Mutating a minibinder against an RNA polymerase sigma-70 factor

The target is RNA polymerase sigma-70 factor from Saprospiraceae bacterium, possibly just one domain of it.

Target sequence: MSELDYNTLWSRICADEQSALKKLFQHQFGPVCQCIYRFVKDQDLARDLAQNVFIRLWEKRNSLQIQSSVPAYLRRMAQNEALAHLRSKKIFSTEEEEIPDQVEDTTPEGQFLDGELSHQIQRAIETLPPRCQIIFKLSRFEERSYKEIADELSLSVKTVENQMGKALKMLRSEMAPYLSDP

Starting binder: MSVTRKEYKRARRKFRREVRVYRRALRKWFRSGLEDEELEAYLEERRKYLKKKGKKLKKVRVIWLLSD

Modelled complex:
Amino acid sequence: MSELDYNTLWSRICADEQSALKKLFQHQFGPVCQCIYRFVKDQDLARDLAQNVFIRLWEKRNSLQIQSSVPAYLRRMAQNEALAHLRSKKIFSTEEEEIPDQVEDTTPEGQFLDGELSHQIQRAIETLPPRCQIIFKLSRFEERSYKEIADELSLSVKTVENQMGKALKMLRSEMAPYLSDP
Amino acid sequence: MSVTRKEYKRARRKFRREVRVYRRALRKWFRSGLEDEELEAYLEERRKYLKKKGKKLKKVRVIWLLSD
Repeated sequence: MSELDYNTLWSRICADEQSALKKLFQHQFGPVCQCIYRFVKDQDLARDLAQNVFIRLWEKRNSLQIQSSVPAYLRRMAQNEALAHLRSKKIFSTEEEEIPDQVEDTTPEGQFLDGELSHQIQRAIETLPPRCQIIFKLSRFEERSYKEIADELSLSVKTVENQMGKALKMLRSEMAPYLSDP
Repeated sequence: MSVTRKEYKRARRKFRREVRVYRRALRKWFRSGLEDEELEAYLEERRKYLKKKGKKLKKVRVIWLLSD
């Protein structure tokens, strides 16, 4: 790198500095476009896919672990973006318009969601007694009624209700410290 | 305090819609070569707002999970 310190730019990007993102974009957008163009041979498409690379980099900045060259990492992202596009096109080329992959759903809101509370509730659920845990998960994550859970597990509805009550009591106790902050 | 499943899903859907609006502005900013200063300022403020709303949504989700 001649005059630009990419490690410093990356640190600033991880600190939410939009000016650092602008500087990285100014120096690396062309190379990323060139990398993608070698696969798709369409300059407008390469520009669109290059924009997706930078958007993804920005959105995932707090979860990406770039331990070597930032330009090299960007080239890898560019290659993966191009190949994913080609793979998606092959799968659905016959009749459906380009079915959106789950690209927008993978982590579109991830940068805005606090992970600590989510980790604590997950840990609390995992410490539940096994039957309590299974019944709780079927109710909340699989959206089954207590009657459906009872049928599936060969239990009475009353037993399912009792197990859910036990689960909720334990979870409320475990999570109380984490819900008191404004 | 309690939150129904419908209330949580409604809050989540609203939040996802707001994120989609933000992402459209983000793409527009990239199409300008990151030179649209009004979008840049909007995106910076909107990001802070969405972080605050995301934190609130996570609390709503936990309350729903712990509701009768």

All structures and binding changes here are predictions, not measurements.

Step 1 is p.Lys59Arg, in the binder's second helix, where the lysine hydrogen bonds to the backbone of target Asp181. The variant will presumably show computed binding on par with the starting design, which remains the running best. Arginine bonds to the backbone of target Leu179 instead and rests against that residue, apparently an even trade.

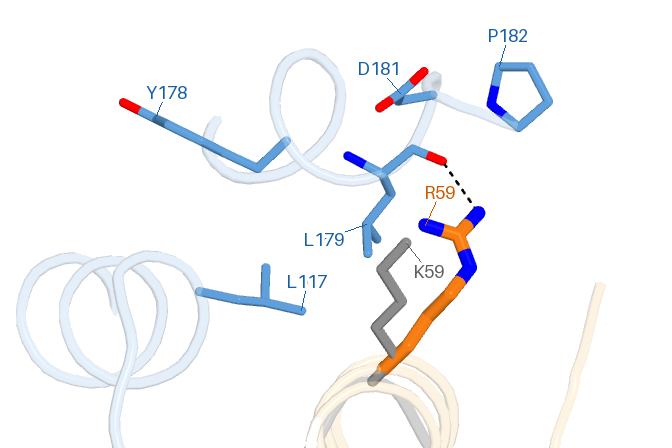
p.Lys59Arg near target Leu179 and Asp181, with the old side chain gray, the new one orange and target residues blue. Throughout, dashed lines are the polar contacts of just the one model drawn; the text follows the consensus of the predictions, so the two can differ.

Step 2 is p.Arg5Leu/p.Leu50Ile/p.Lys58Arg. Arg5, in the first helix, touches target Glu143, while Leu50 and Lys58, in the second, touch target Phe112 and Leu113 respectively. The modeled complex suggests that the set leaves binding essentially unchanged, and it is not kept. Each position retains its partner, and Arg58 adds a salt bridge to target Asp114 without evident net benefit.

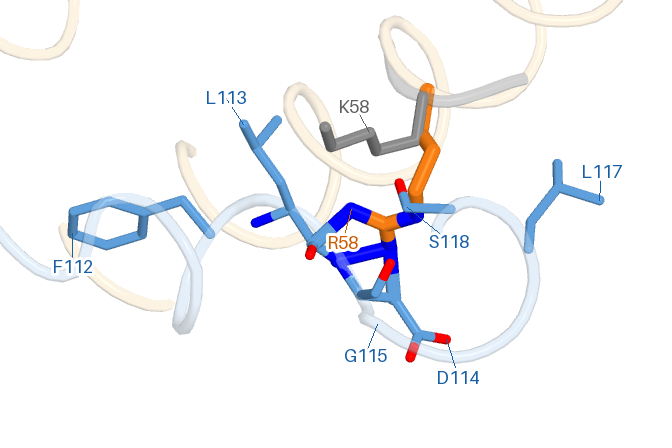
p.Lys58Arg beside target Leu113 and Asp114.

Step 3 is p.Val19Glu/p.Lys59Glu/p.Leu65Ser. First-helix Val19 sits against target Pro108, Glu109 and Phe112, Lys59 bonds to target Asp181, and Leu65, ending the second helix, meets target Phe136, Arg140 and Phe141. When it comes to this trio, predicted binding gets worse, so it is dropped. The binder shifts: Glu19 finds no lasting partner, Glu59 bonds to target Ser118, and Ser65 holds only target Arg140. Putting polar groups at two hydrophobic contacts is the likely cost.

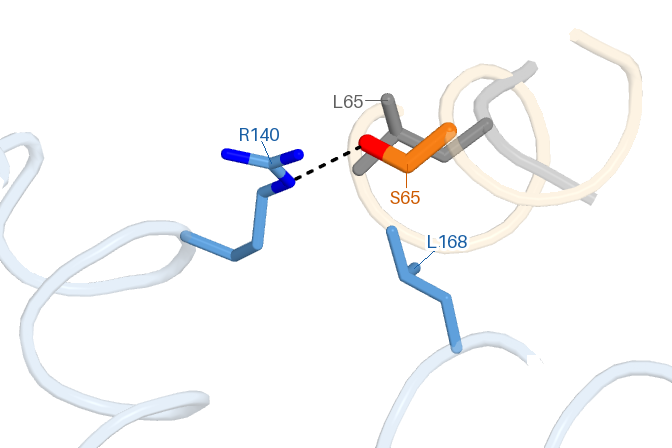
p.Leu65Ser near target Arg140 and Leu168, with the old binder overlaid on the new pose.

Step 4 is p.Lys58Met, where the lysine lies against target Leu113. The variant will presumably show stronger computed binding and becomes the running best. Methionine reaches target Leu113, Leu117 and Ser118, and binder Leu57 now meets target Leu113 too. A flexible, uncharged chain probably suits this leucine-rich surface better than lysine or arginine.

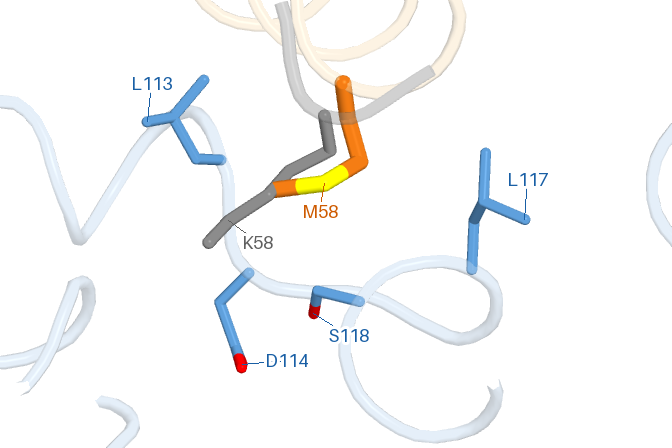
p.Lys58Met with target Leu113, Leu117 and Ser118.

Step 5 is p.Val19Ile/p.Leu26Lys/p.Glu44Phe. Val19 covers target Pro108, Glu109 and Phe112, first-helix Leu26 touches target Trp58 and Glu59, and second-helix Glu44 bonds through its backbone to target Gln18. The modeled complex suggests that these mutations loosen binding, and they are discarded. In a shifted pose, Ile19 trades target Pro108 for Thr107, Lys26 pairs with target Asp48, and Phe44 takes over target Trp58 and Glu59. Binder Arg23 and Arg27 lose their polar links to target Glu59 and Asn52, which may outweigh the new contacts.

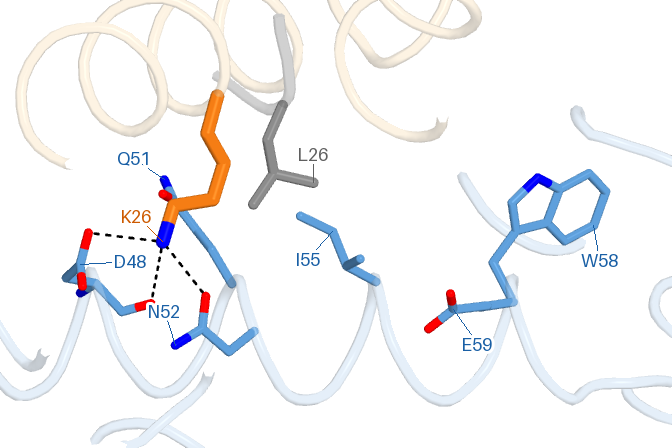
p.Leu26Lys among target Asp48, Asn52, Ile55 and Trp58.

Step 6 is p.Arg31Glu/p.Leu34Gly/p.Trp64Phe. Arg31, late in the first helix, grazes target Gln51, loop residue Leu34 rests on target Leu21, Lys22 and Phe25, and second-helix Trp64 lies along target Arg140. With this set, predicted binding stays about where it was, and the running best stands. Glu31 and Phe64 keep the same partners, while Gly34 only brushes target Lys22. The leucine seems dispensable, perhaps because binder Leu26 and Phe30 pick up contacts nearby.

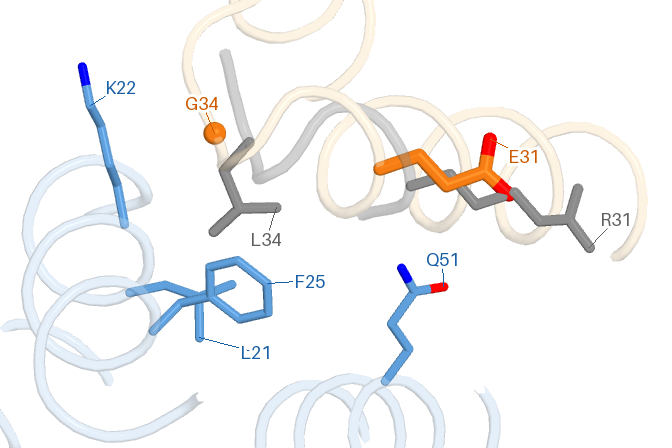
p.Leu34Gly and p.Arg31Glu near target Leu21, Lys22, Phe25 and Gln51.

Step 7 is p.Glu44His/p.Leu65Asp/p.Leu66Tyr. Glu44 bonds to target Gln18, Leu65 meets target Phe136, Arg140 and Phe141, and neighboring Leu66 meets target Leu171, Arg172 and Met175. The variant will presumably show far weaker computed binding than the running best and is dropped. No reliable bound arrangement emerges. A charge and a bulky ring plausibly disrupt the two leucines' hydrophobic seat, though His44 cannot be excluded.

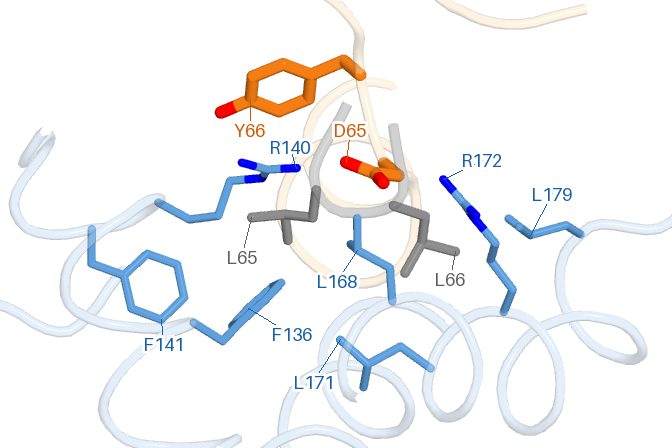
p.Leu66Tyr and p.Leu65Asp overlaid on the earlier design's pose, near target Phe136, Phe141, Leu171 and Arg172.

Step 8 applies p.Lys59Arg to the Met58 design, where the lysine only skims target Leu117, Leu179 and Asp181. The modeled complex suggests no appreciable change in binding, so lysine stays. Arginine again bonds to the backbone of target Leu179, a contact that seems to add little.

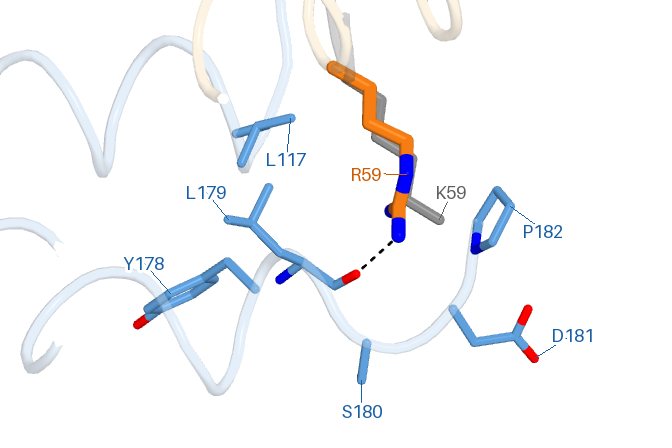
p.Lys59Arg beside target Leu117, Leu179 and Asp181.

Step 9 is p.Arg47Met, in the second helix. The arginine hydrogen bonds to target Asp16 and Gln18 and leans on target Trp58 and Phe112, close to the like charge of target Arg61. Here predicted binding stays about level, and the mutation is not kept. Methionine preserves only the aromatic contacts, and binder Tyr22 gains a hydrogen bond to target Trp58. Relief from repulsion may offset the lost bonds.

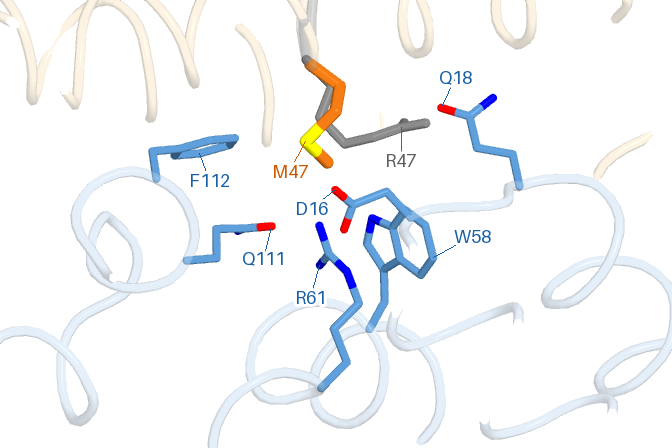
p.Arg47Met among target Asp16, Gln18, Trp58, Arg61 and Phe112.

Step 10 is p.Tyr22Leu/p.Phe30Trp/p.Arg61Asp. In the first helix, Tyr22 touches target Phe112 and Phe30 nestles among target Leu21, Phe25, Phe54 and Ile55, while second-helix Arg61 grazes target Phe141. The variant will presumably show much weaker computed binding and is set aside. Its placement on the target is too uncertain to read contacts. Tryptophan may overfill the Phe30 pocket, but no mutation is tested separately.

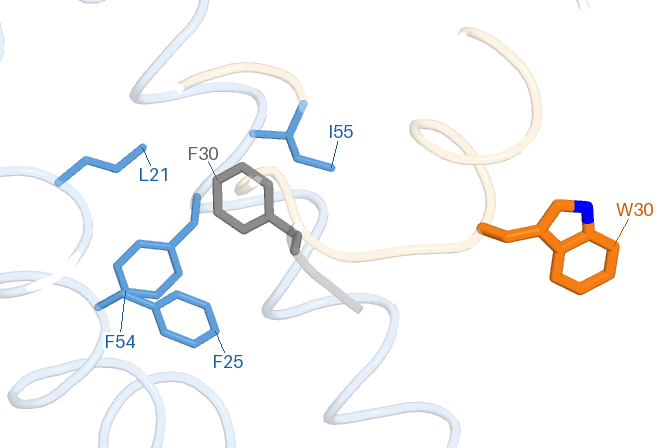
p.Phe30Trp overlaid on the earlier design's pose, among target Leu21, Phe25, Phe54 and Ile55.

Step 11 is p.Leu26Trp/p.Glu44His/p.Met58Phe. Leu26 touches target Trp58 and Glu59, Glu44 bonds to target Gln18, and Met58 spans target Leu113, Leu117 and Ser118. The modeled complex suggests that the trio greatly loosens binding, so it is discarded. Trp26 reaches target Gln18 and Leu21, His44 has no stable partner, and Phe58 exchanges target Leu113 for Ile121. Binder Trp29 and Leu34 both lose target Leu21, so the larger rings may be crowding the fit.

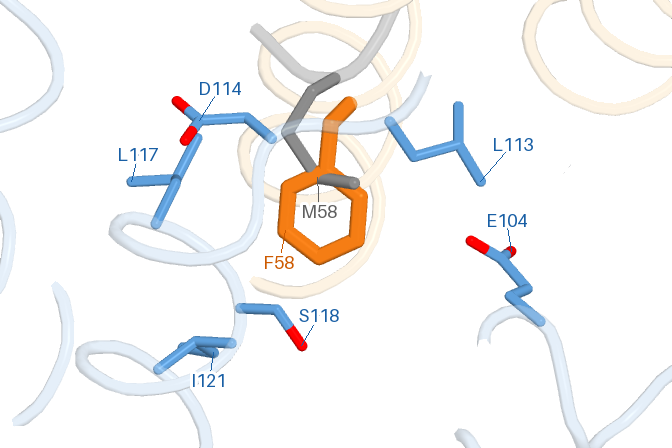
p.Met58Phe with target Leu113, Leu117, Ser118 and Ile121.

Step 12 is p.Arg31Ala/p.Leu34Ala/p.Arg47Met. Arg31 skims target Gln51, Leu34 rests on target Leu21, Lys22 and Phe25, and Arg47 contacts target Asp16, Gln18, Trp58 and Phe112. When it comes to this combination, predicted binding gets better, making it the running best. Ala31 still skims target Gln51, Ala34 keeps target Phe25, and Met47 keeps both aromatics. The backbone of binder Gly33 now bonds to target Gln26, and binder Tyr22 bonds to target Trp58. Met47 alone was neutral, so the alanines probably contribute, perhaps by letting the loop settle.

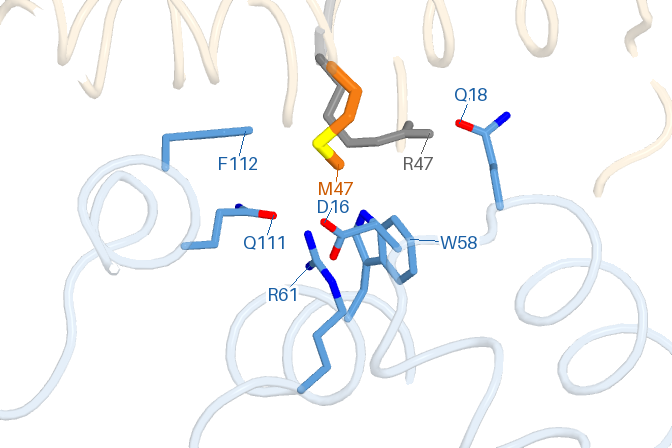
p.Arg47Met with target Trp58, Arg61 and Phe112.

Step 13 is p.Arg27Ile, in the first helix, where arginine hydrogen bonds to target Asn52 and lies against target Ile55. The variant will presumably show weaker computed binding than the running best and is dropped. Isoleucine retains the hydrophobic contact but cannot make the hydrogen bond, the likely reason.

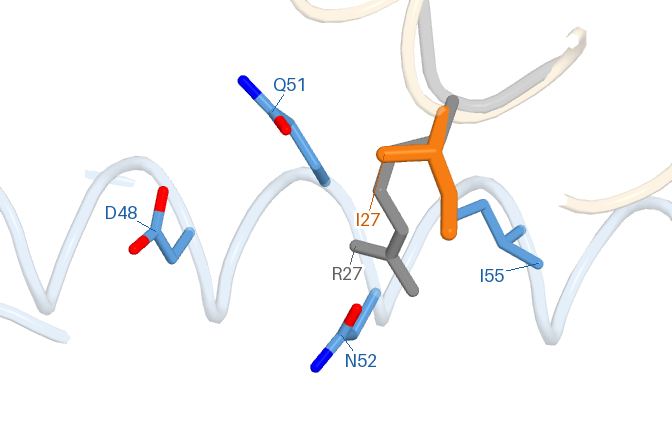
p.Arg27Ile beside target Asn52 and Ile55.

Step 14 is p.Arg16Lys/p.Tyr22Phe/p.Arg23Pro, all in the first helix. Arg16 and Arg23 form salt bridges with target Glu109 and Glu59 respectively, and Tyr22 bonds to target Trp58 while touching target Phe112. The modeled complex suggests sharply looser binding, and the set is not kept. Lys16 preserves its bridge, but Phe22 and Pro23 make only glancing contact. The missing hydroxyl, the lost bridge at 23 and proline's strain on a helix could all contribute.

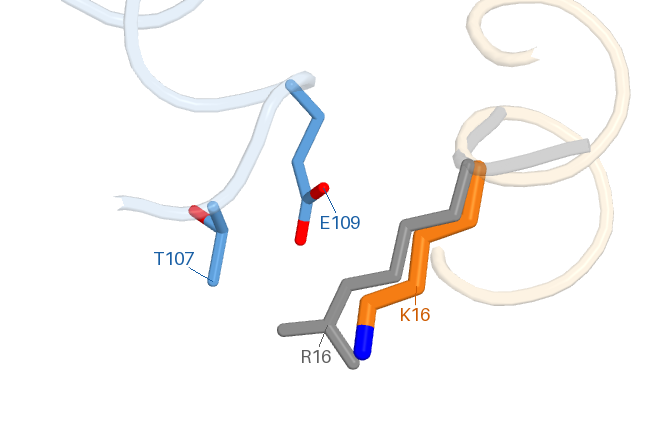
p.Arg16Lys near target Thr107 and Glu109.

Step 15 is p.Arg16Asn/p.Arg27Phe/p.Glu44Asn. Arg16 pairs with target Glu109, Arg27 bonds to target Asn52, and Glu44 touches target Gln18. With these mutations, predicted binding gets worse, and the running best stands. Asn44 stays on target Gln18, and Asn16 touches target Glu109 without a salt bridge. Phe27 spreads over target Asp48, Gln51 and Ile55 but, like isoleucine, forfeits the hydrogen bond. The lost polar links probably matter more than the added packing.

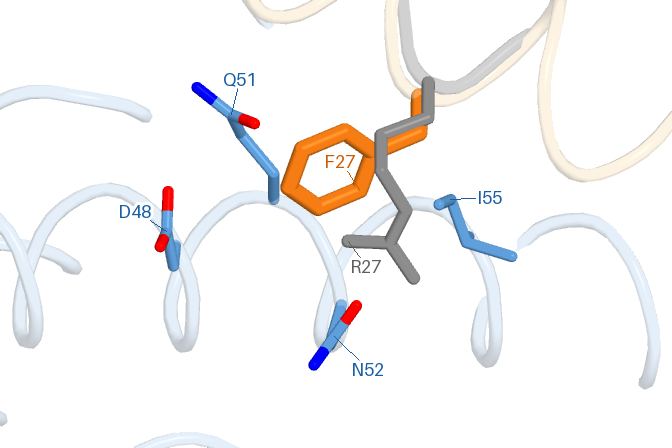
p.Arg27Phe among target Asp48, Gln51, Asn52 and Ile55.

Step 16 is p.Glu35Ser, in the loop between the helices, where glutamate just brushes target Gln26. The variant will presumably show weaker computed binding and is discarded. Serine has no lasting partner, and the bond from binder Gly33 to target Gln26 disappears. So faint a direct contact explains little, and the effect may act through loop shape.

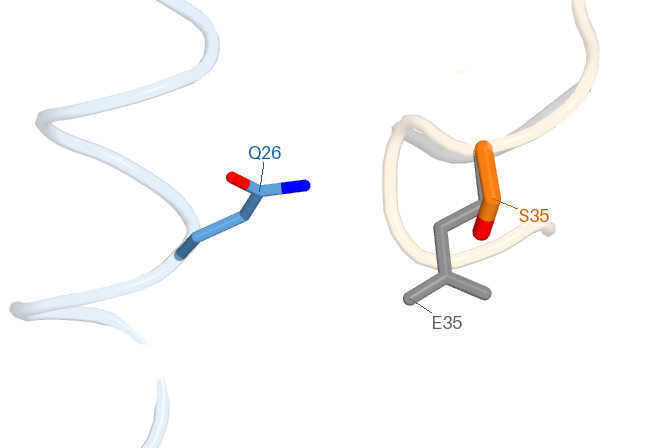
p.Glu35Ser near target Gln26.

Step 17 is p.Asp36Pro/p.Met47Arg/p.Trp64Phe. Loop residue Asp36 has no regular target partner, Met47 lies on target Trp58 and Phe112, and Trp64 rests on target Arg140. The modeled complex suggests that the set loosens binding substantially, so it is dropped. Pro36 stays unpartnered and Phe64 keeps its contact, while Arg47 leaves the aromatics for target Glu59. Binder Gly33 switches from target Gln26 to Lys22, and binder Ala34 loses target Phe25. Since Arg47 and Phe64 were tolerated earlier, loop distortion by proline is a plausible but unisolated cause.

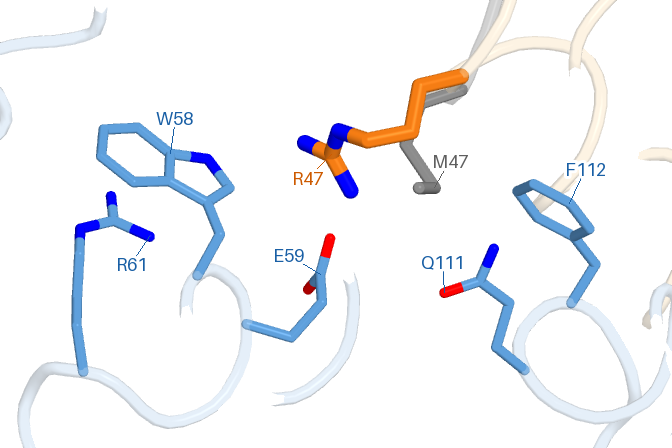
p.Met47Arg near target Trp58, Glu59 and Phe112.

The overall best comes from step 12 and carries p.Arg31Ala/p.Leu34Ala/p.Arg47Met/p.Lys58Met. It is predicted to bind far better than the start, with a confidently modeled interface.

Final binder: MSVTRKEYKRARRKFRREVRVYRRALRKWFASGAEDEELEAYLEERMKYLKKKGKKLMKVRVIWLLSD

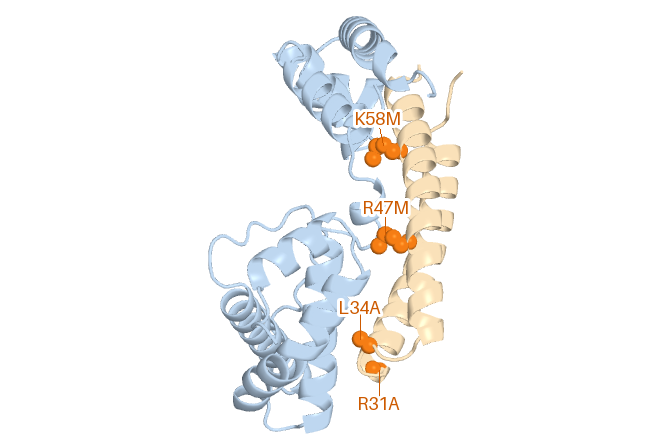
The whole final complex, with the target pale blue, the binder pale orange and side chains that differ from the start as orange spheres.

The predictions favor a binder that covers the target's hydrophobic patches with closely fitting side chains. Binder Phe30 fills the pocket at target Leu21, Phe25, Phe54 and Ile55. Binder Val19, Tyr22, Leu26 and Met47 cover the surface around target Trp58 and Phe112, and binder Leu65 and Leu66 occupy the patch around target Phe136, Leu171 and Met175. The clearest single gain is flexible, uncharged methionine at binder position 58, against target Leu113 and Leu117.

Around these patches, the predictions favor binder Arg27 bonding to target Asn52 and, less certainly, positive residues at binder positions 16 and 23 facing target Glu109 and Glu59. They also favor alanines at binder positions 31 and 34, alongside Met47, with Glu35 retained and the loop reaching target Gln26. Lysine and arginine serve equally at binder position 59. Best avoided, on evidence from combined mutations only, are polar residues at binder positions 19, 26 and 65, larger rings at 26, 30, 58 and 66, and proline at 23 or 36.